Scientist: A tyrosine on one of the target's helices has binder side chains crowded around it. The target is an eCIS core domain-containing protein from Actinomycetota, and the binder is a nanobody.

Target sequence: MISARVRRLSPAEVSAYDLVPSWVARRAVLIRVPVLPPGASGLTSGRFVLLRRDEPEDGTSTLIAHELVHVRQFAELGRLRFGLRYVSSYLANVARLRSHRRAYLDIPAEVEAYGKARAWSAGRQTGLRS

Starting nanobody: QVQLVETGGGLVQAGGSLRLSCAASGNIFEFDLLGWYRQAPGKQRELVAAISRHGTTFYADSVQGRFTISRDNAKNAVYLQMNSLTPEDTAVYFCNATNPDFGRPFTFTDYWGQGTQVTVSS

Structure prediction before any mutation:
Amino acid sequence: MISARVRRLSPAEVSAYDLVPSWVARRAVLIRVPVLPPGASGLTSGRFVLLRRDEPEDGTSTLIAHELVHVRQFAELGRLRFGLRYVSSYLANVARLRSHRRAYLDIPAEVEAYGKARAWSAGRQTGLRS
Amino acid sequence: QVQLVETGGGLVQAGGSLRLSCAASGNIFEFDLLGWYRQAPGKQRELVAAISRHGTTFYADSVQGRFTISRDNAKNAVYLQMNSLTPEDTAVYFCNATNPDFGRPFTFTDYWGQGTQVTVSS
Repeated sequence: MISARVRRLSPAEVSAYDLVPSWVARRAVLIRVPVLPPGASGLTSGRFVLLRRDEPEDGTSTLIAHELVHVRQFAELGRLRFGLRYVSSYLANVARLRSHRRAYLDIPAEVEAYGKARAWSAGRQTGLRS
Repeated sequence: QVQLVETGGGLVQAGGSLRLSCAASGNIFEFDLLGWYRQAPGKQRELVAAISRHGTTFYADSVQGRFTISRDNAKNAVYLQMNSLTPEDTAVYFCNATNPDFGRPFTFTDYWGQGTQVTVSS
């Protein structure tokens, strides 16, 4: 049985997800949902981060880190402008690449989110955490 | 197993240019994301520029308009052209090749170079 759960990040989690400003991490609302579009483990709309499964609550979730970059993108551009830019990029990429996976991974917002999550992940491995 | 080796770092005056190269021992087209990252002493490693398999780029705000990432699949190489350098660009620069792993947990399968020092004097 899957049930919805709503939470904010703890102060420790906010400190750990330092790839975004603290205010971005604090405003994020994590919602565990029973269903997401096929292939999606997480989905961000505005400040809401929808997760299909429970993620670690100790500030080590690479998925949460990735989705927090999207929370920042929404905050900077606004929901309408970001949403239109995201969808138009996806549709142009589907037309060009004829592959959902390649179209998704070629969206500029996704390139940023994966790149920043990768840098954050590497920082945790090198022991530099401030 | 892929090895990445960065070259082209060095000392340069403010306002100058450098071109970093990253040579790969394997096929770089197999990676979803290639990128350049940098780390200054006492700071966290940060994304400088990324390029997708199909050429979509991202640049950090601090380098936008001054730096250009490119890839050459035939040479298995990734480049970073750095223009209008400032002392704030001083760091060790790392090349990275990454595939997101959508499994459980969500992680990265990736390779890093050893880094090349870039020093920009005022």

How should I read what follows?

Colleague: Every structure and binding effect here is a computational prediction, with nothing measured. Numbering runs sequentially along each chain, without an antibody scheme. That tyrosine is Tyr114, in a mostly helical site. Each step alters the binder and is compared with the template, the best design so far.

Scientist: Take p.Phe102Glu in CDR3. The phenylalanine rests against target Leu105 and Tyr114.

Colleague: Computed binding goes up, and this becomes the template. Glutamate gives up those contacts but forms a salt bridge with target Arg101, which also gains a hydrogen bond from the backbone of binder Pro100. Pairing with that positive charge probably outweighs the lost packing.

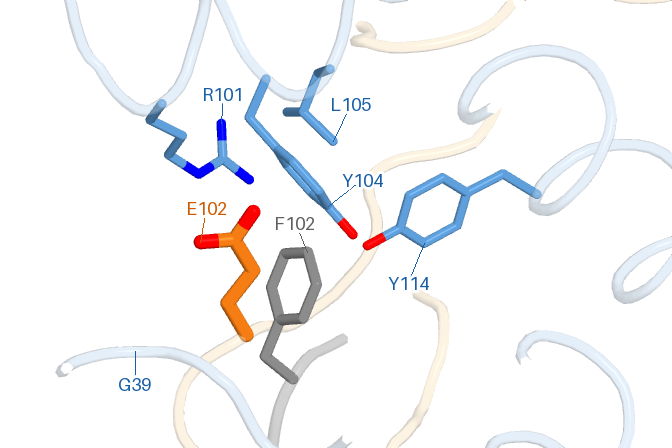
p.Phe102Glu near target Arg101, Leu105 and Tyr114, with the old side chain gray, the new one orange and target residues blue. Throughout, dashed lines are the polar contacts of just the one model drawn; the discussion ignores those that don't recur across predictions.

Scientist: What about p.Leu33Phe in CDR1, where leucine touches target Val111 and Tyr114?

Colleague: It is predicted to boost binding and is carried forward. The ring keeps both neighbours and reaches target Leu105, plausibly covering this hydrophobic patch more fully. Binder Tyr37 also gains a hydrogen bond to the backbone of target Gly115.

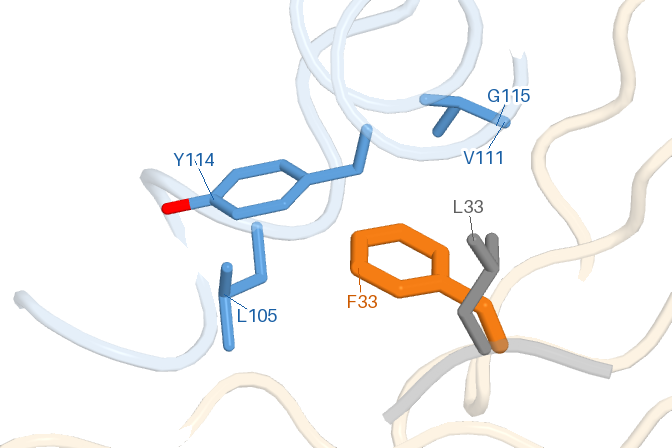
p.Leu33Phe with target Leu105, Val111, Tyr114 and Gly115.

Scientist: In CDR2, Ala50 only grazes target Val111. What does p.Ala50Leu do?

Colleague: Computed binding goes down sharply, so alanine stays. Leucine does contact Val111, but the hydrogen bond from binder Tyr37 disappears. The extra bulk may hold the surfaces apart.

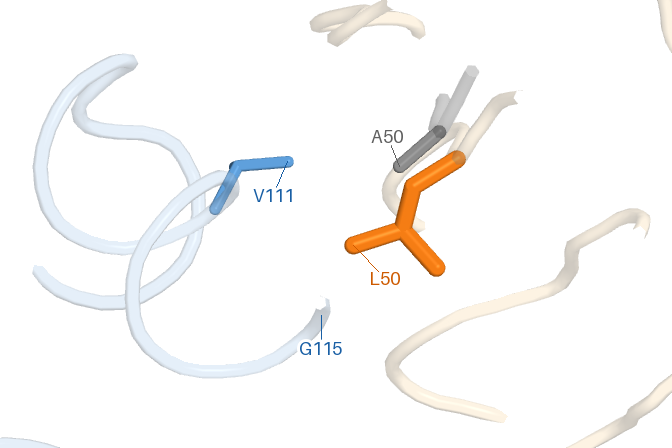
p.Ala50Leu beside target Val111 and Gly115.

Scientist: And p.Phe58Tyr? That CDR2 ring lies against target Glu112 and Lys116.

Colleague: Predicted binding holds about level, and the template stands. Tyrosine keeps both contacts and hydrogen-bonds to Lys116, a bond that may be worth little when water can do the same job.

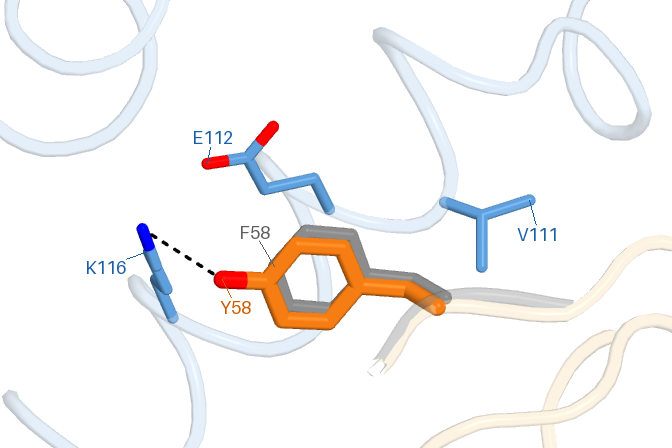
p.Phe58Tyr with target Val111, Glu112 and Lys116.

Scientist: Phe106 in CDR3 nestles among target Thr62, Leu63, His66 and Tyr114. How does p.Phe106Tyr fare?

Colleague: There is essentially no change in computed binding, and phenylalanine remains. Tyrosine meets the same residues, and its hydroxyl apparently adds nothing useful.

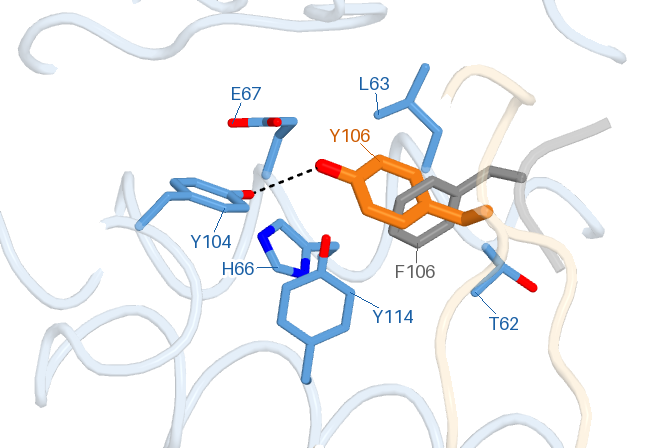
p.Phe106Tyr among target Thr62, Leu63, His66 and Tyr114.

Scientist: Now p.Ser52His in CDR2. The serine hydrogen-bonds to target Asp106.

Colleague: This is predicted to diminish binding greatly and is dropped. Histidine presses against Asp106 and Val111 without that bond, and the nanobody shifts. Binder Asp32 loses its salt bridge to target Arg101, and both Asp32 and Phe33 leave target Leu105. The spot seems to suit a small hydrogen-bond donor.

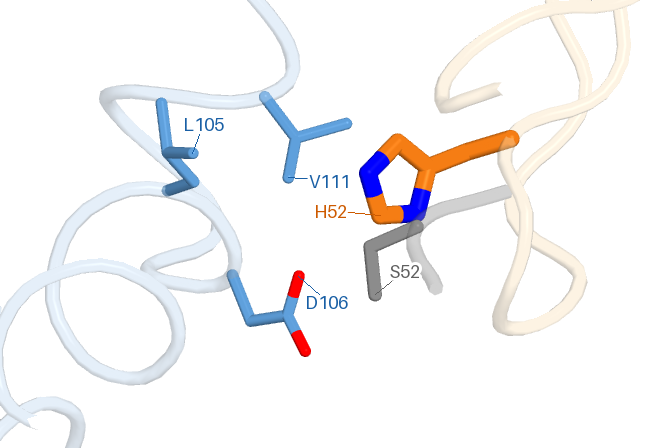
p.Ser52His near target Leu105, Asp106 and Val111.

Scientist: Nearby, Thr56 hydrogen-bonds to the side chain and backbone of target Asp106, and touches Pro108 and Val111. What follows from p.Thr56His?

Colleague: A steep fall in computed binding, so threonine stays. Histidine preserves the hydrogen bonds and the Pro108 contact but loses Val111. Threonine's compact branch may fit better, though the contacts hardly explain so large a drop.

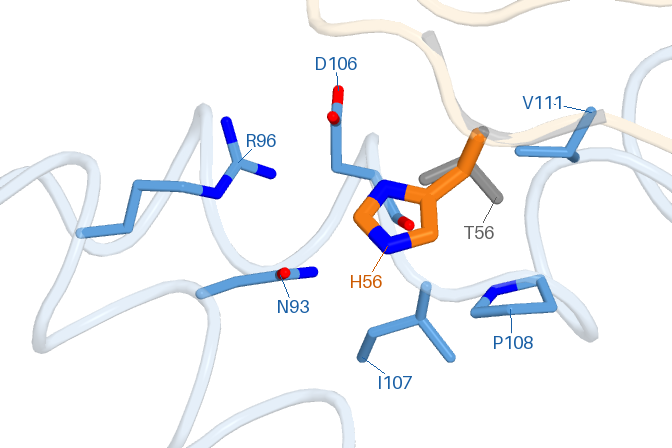
p.Thr56His with target Asp106, Pro108 and Val111.

Scientist: Consider p.Pro100Tyr in CDR3. Proline leans on target Tyr114 while its backbone bonds to Arg101.

Colleague: Predicted binding is about the same, and the template is unchanged. Both interactions survive, although binder Phe108 slips off target Thr62 and Tyr114. A backbone hydrogen bond can be made with various side chains, which may explain the tolerance.

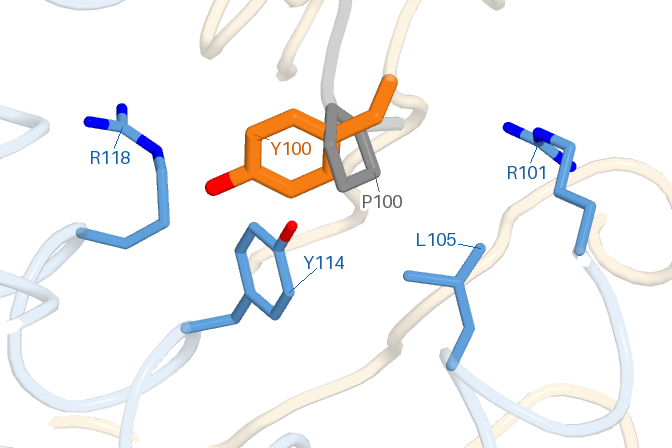
p.Pro100Tyr near target Arg101, Leu105 and Tyr114.

Scientist: What about p.Ser52Asp + p.Phe58Tyr + p.Thr98Ala? Ser52 bonds to target Asp106, Phe58 lies on Glu112 and Lys116, and Thr98 in CDR3 just brushes Arg118.

Colleague: Computed binding goes far down, and none is kept. The nanobody shifts, again breaking the salt bridge from its Asp32. The new aspartate touches target Val111 with no bond to Asp106, the tyrosine moves onto Gly115 and Lys116, and the alanine still skims Arg118. Repulsion between the aspartates is a plausible cause, since p.Phe58Tyr alone is neutral, but this step doesn't isolate it.

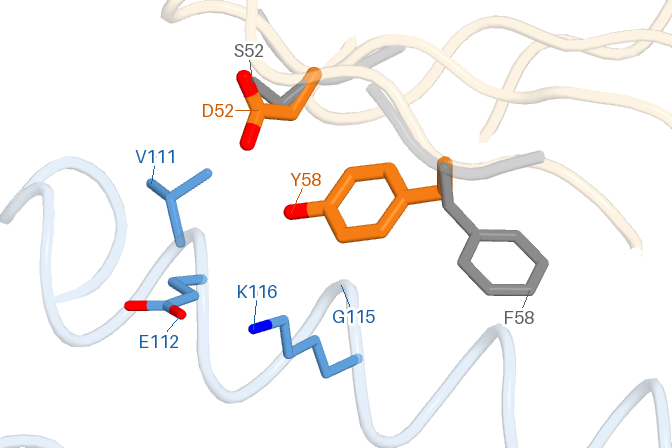
p.Phe58Tyr and p.Ser52Asp with target Val111, Glu112, Gly115 and Lys116, the old binder laid onto the new pose.

Scientist: And p.Thr98Gln, at that same glancing contact with target Arg118?

Colleague: It leaves predicted binding roughly where it is, so it isn't adopted. The longer glutamine settles against Arg118, but binder Phe108 loses target Tyr114, perhaps cancelling any gain.

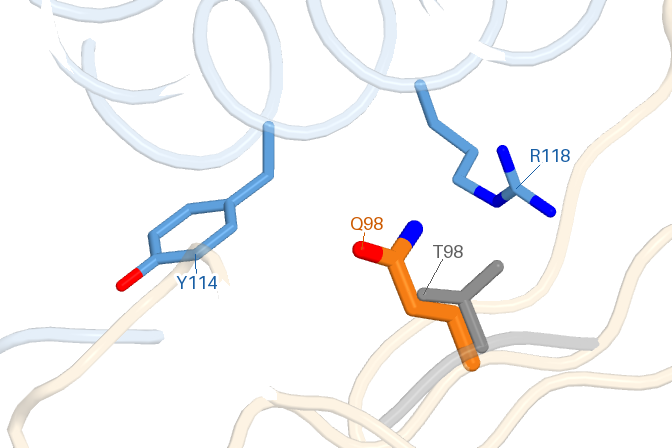
p.Thr98Gln beside target Tyr114 and Arg118.

Scientist: Next is p.Gly55Ala + p.Phe106Ser + p.Asp110Lys. Gly55 in CDR2 grazes target Asp106, Phe106 sits by Thr62, Leu63, His66 and Tyr114, and Asp110 in CDR3 forms a salt bridge with Arg118.

Colleague: Together they are predicted to diminish binding, and the template stays. Alanine has no lasting contact, serine scarcely reaches Thr62, and lysine merely brushes target Arg118 and Gln125. Replacing a salt bridge with like charges could hurt, as could the lost packing, but their shares can't be separated.

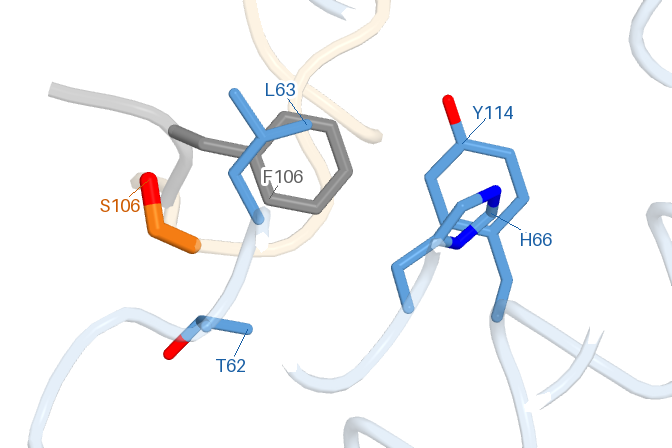
p.Phe106Ser with target Thr62, Leu63, His66 and Tyr114.

Scientist: What does p.Phe106Asn do alone, removing the ring from those same neighbours?

Colleague: Computed binding hardly moves, and the template keeps phenylalanine. Asparagine retains target Thr62 and Leu63 but loses His66 and Tyr114. The ring evidently matters less than its contacts suggest.

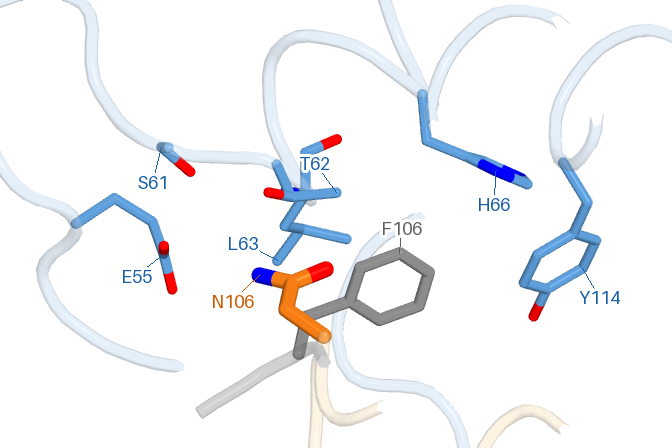
p.Phe106Asn near target Thr62, Leu63, His66 and Tyr114.

Scientist: How about p.Pro100Ile, where proline meets target Tyr114 and Arg101?

Colleague: Predicted binding stays much the same, so proline remains. Like tyrosine, isoleucine preserves the Tyr114 contact and the backbone bond to Arg101, suggesting that neither depends on proline's ring.

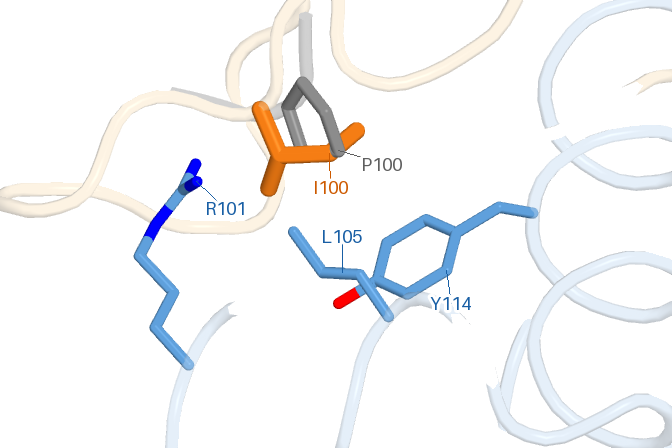
p.Pro100Ile with target Arg101, Leu105 and Tyr114.

Scientist: Take p.Asp32Glu + p.His54Val + p.Phe108Asp. Asp32 in CDR1 pairs with target Arg101 and touches Leu105. His54 in CDR2 contacts Leu97 and Arg102, and Phe108 in CDR3 contacts Thr62, Tyr114 and Arg118.

Colleague: Computed binding goes down, and the set is discarded. Glutamate keeps Leu105 but loses the salt bridge, despite having the same charge. Valine keeps Leu97 and trades Arg102 for Asp106. The new aspartate pairs with Arg118 but leaves Thr62 and Tyr114. The new salt bridge seemingly fails to cover the losses, though no single substitution can be blamed.

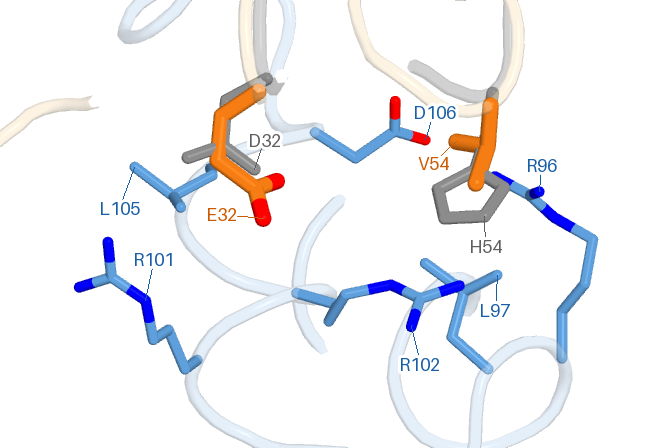
p.His54Val and p.Asp32Glu near target Leu97, Arg101, Arg102, Leu105 and Asp106.

Scientist: And p.Gly55Arg + p.Pro105Phe + p.Phe108Val? Gly55 grazes target Asp106, Pro105 in CDR3 has no stable contact, and Phe108 touches Thr62, Tyr114 and Arg118.

Colleague: The combination is predicted to boost binding and becomes the template. Arginine still only skims Asp106, the new phenylalanine finds no steady partner, and valine keeps Tyr114 and Arg118. In the framework, binder Tyr37 now rests on target Gly115 and binder Arg45 on Ala122. The nanobody may sit more snugly, but the contacts don't reveal which substitution is responsible.

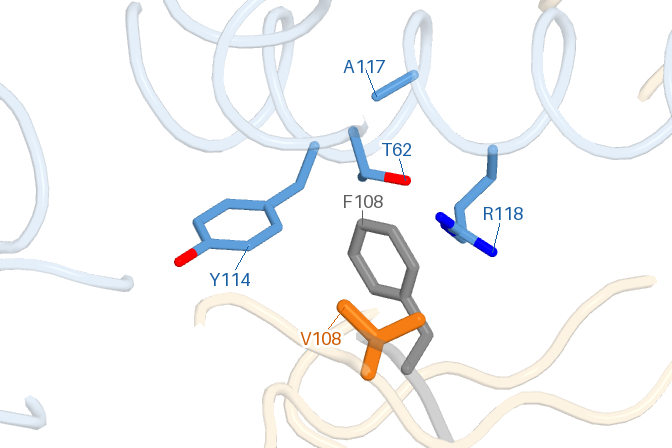
p.Phe108Val with target Thr62, Tyr114, Ala117 and Arg118.

Scientist: What happens with p.Ala50Met, where alanine is just within reach of target Val111?

Colleague: Down goes computed binding, by a wide margin, and alanine is retained. Methionine contacts target Val111 and Gly115, but the newly gained packing of binder Tyr37 and Arg45 vanishes. As with leucine, a larger side chain probably acts as a wedge.

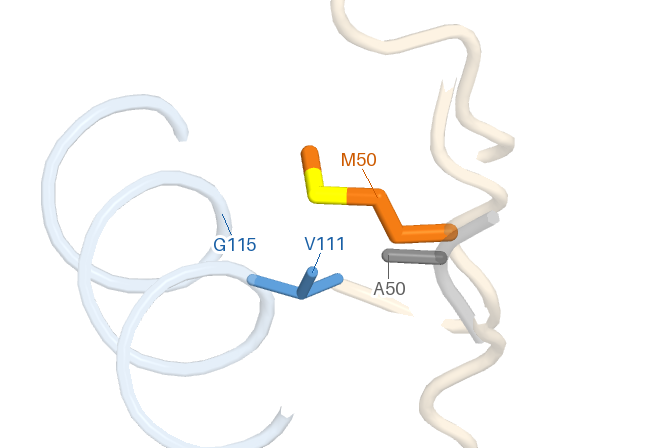
p.Ala50Met beside target Val111 and Gly115.

Scientist: So which design comes out best?

Colleague: The one carrying p.Leu33Phe + p.Gly55Arg + p.Phe102Glu + p.Pro105Phe + p.Phe108Val. Its computed binding is far above that of the starting nanobody, and its interface is modelled with confidence.

Final sequence: QVQLVETGGGLVQAGGSLRLSCAASGNIFEFDFLGWYRQAPGKQRELVAAISRHRTTFYADSVQGRFTISRDNAKNAVYLQMNSLTPEDTAVYFCNATNPDEGRFFTVTDYWGQGTQVTVSS

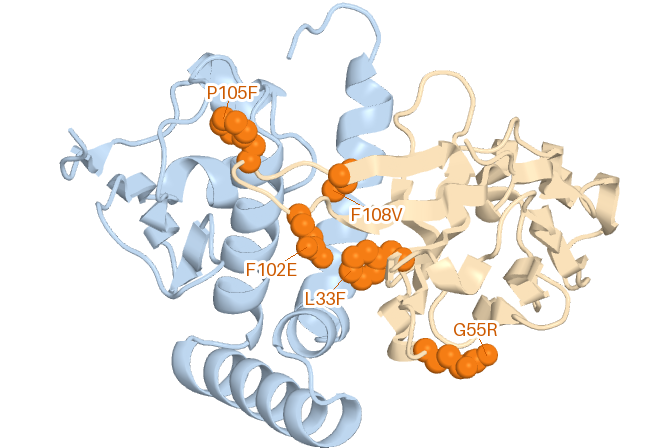
The whole final complex, with the target pale blue, the binder pale orange and the side chains that differ from the start as orange spheres.

Scientist: What does this target want from a binder?

Colleague: The predictions favor acidic side chains facing its arginines: binder Asp32 and Glu102 at Arg101, and Asp110 at Arg118. They favor an aromatic ring at binder position 33, covering target Leu105, Val111 and Tyr114, and small hydroxyl side chains, Ser52 and Thr56, bonding to target Asp106. Framework residues Tyr37, Leu47 and Trp112 lie along the target helix from Gly115 to Ala122, and a small residue at binder position 50 seems to let the surfaces meet.

Binder positions 58, 98, 100 and 106 tolerate the single substitutions tried, with no predicted gain. The main things to avoid are bulk at positions 50, 52 and 56 and, less certainly, an acid facing target Asp106 or a base facing Arg118.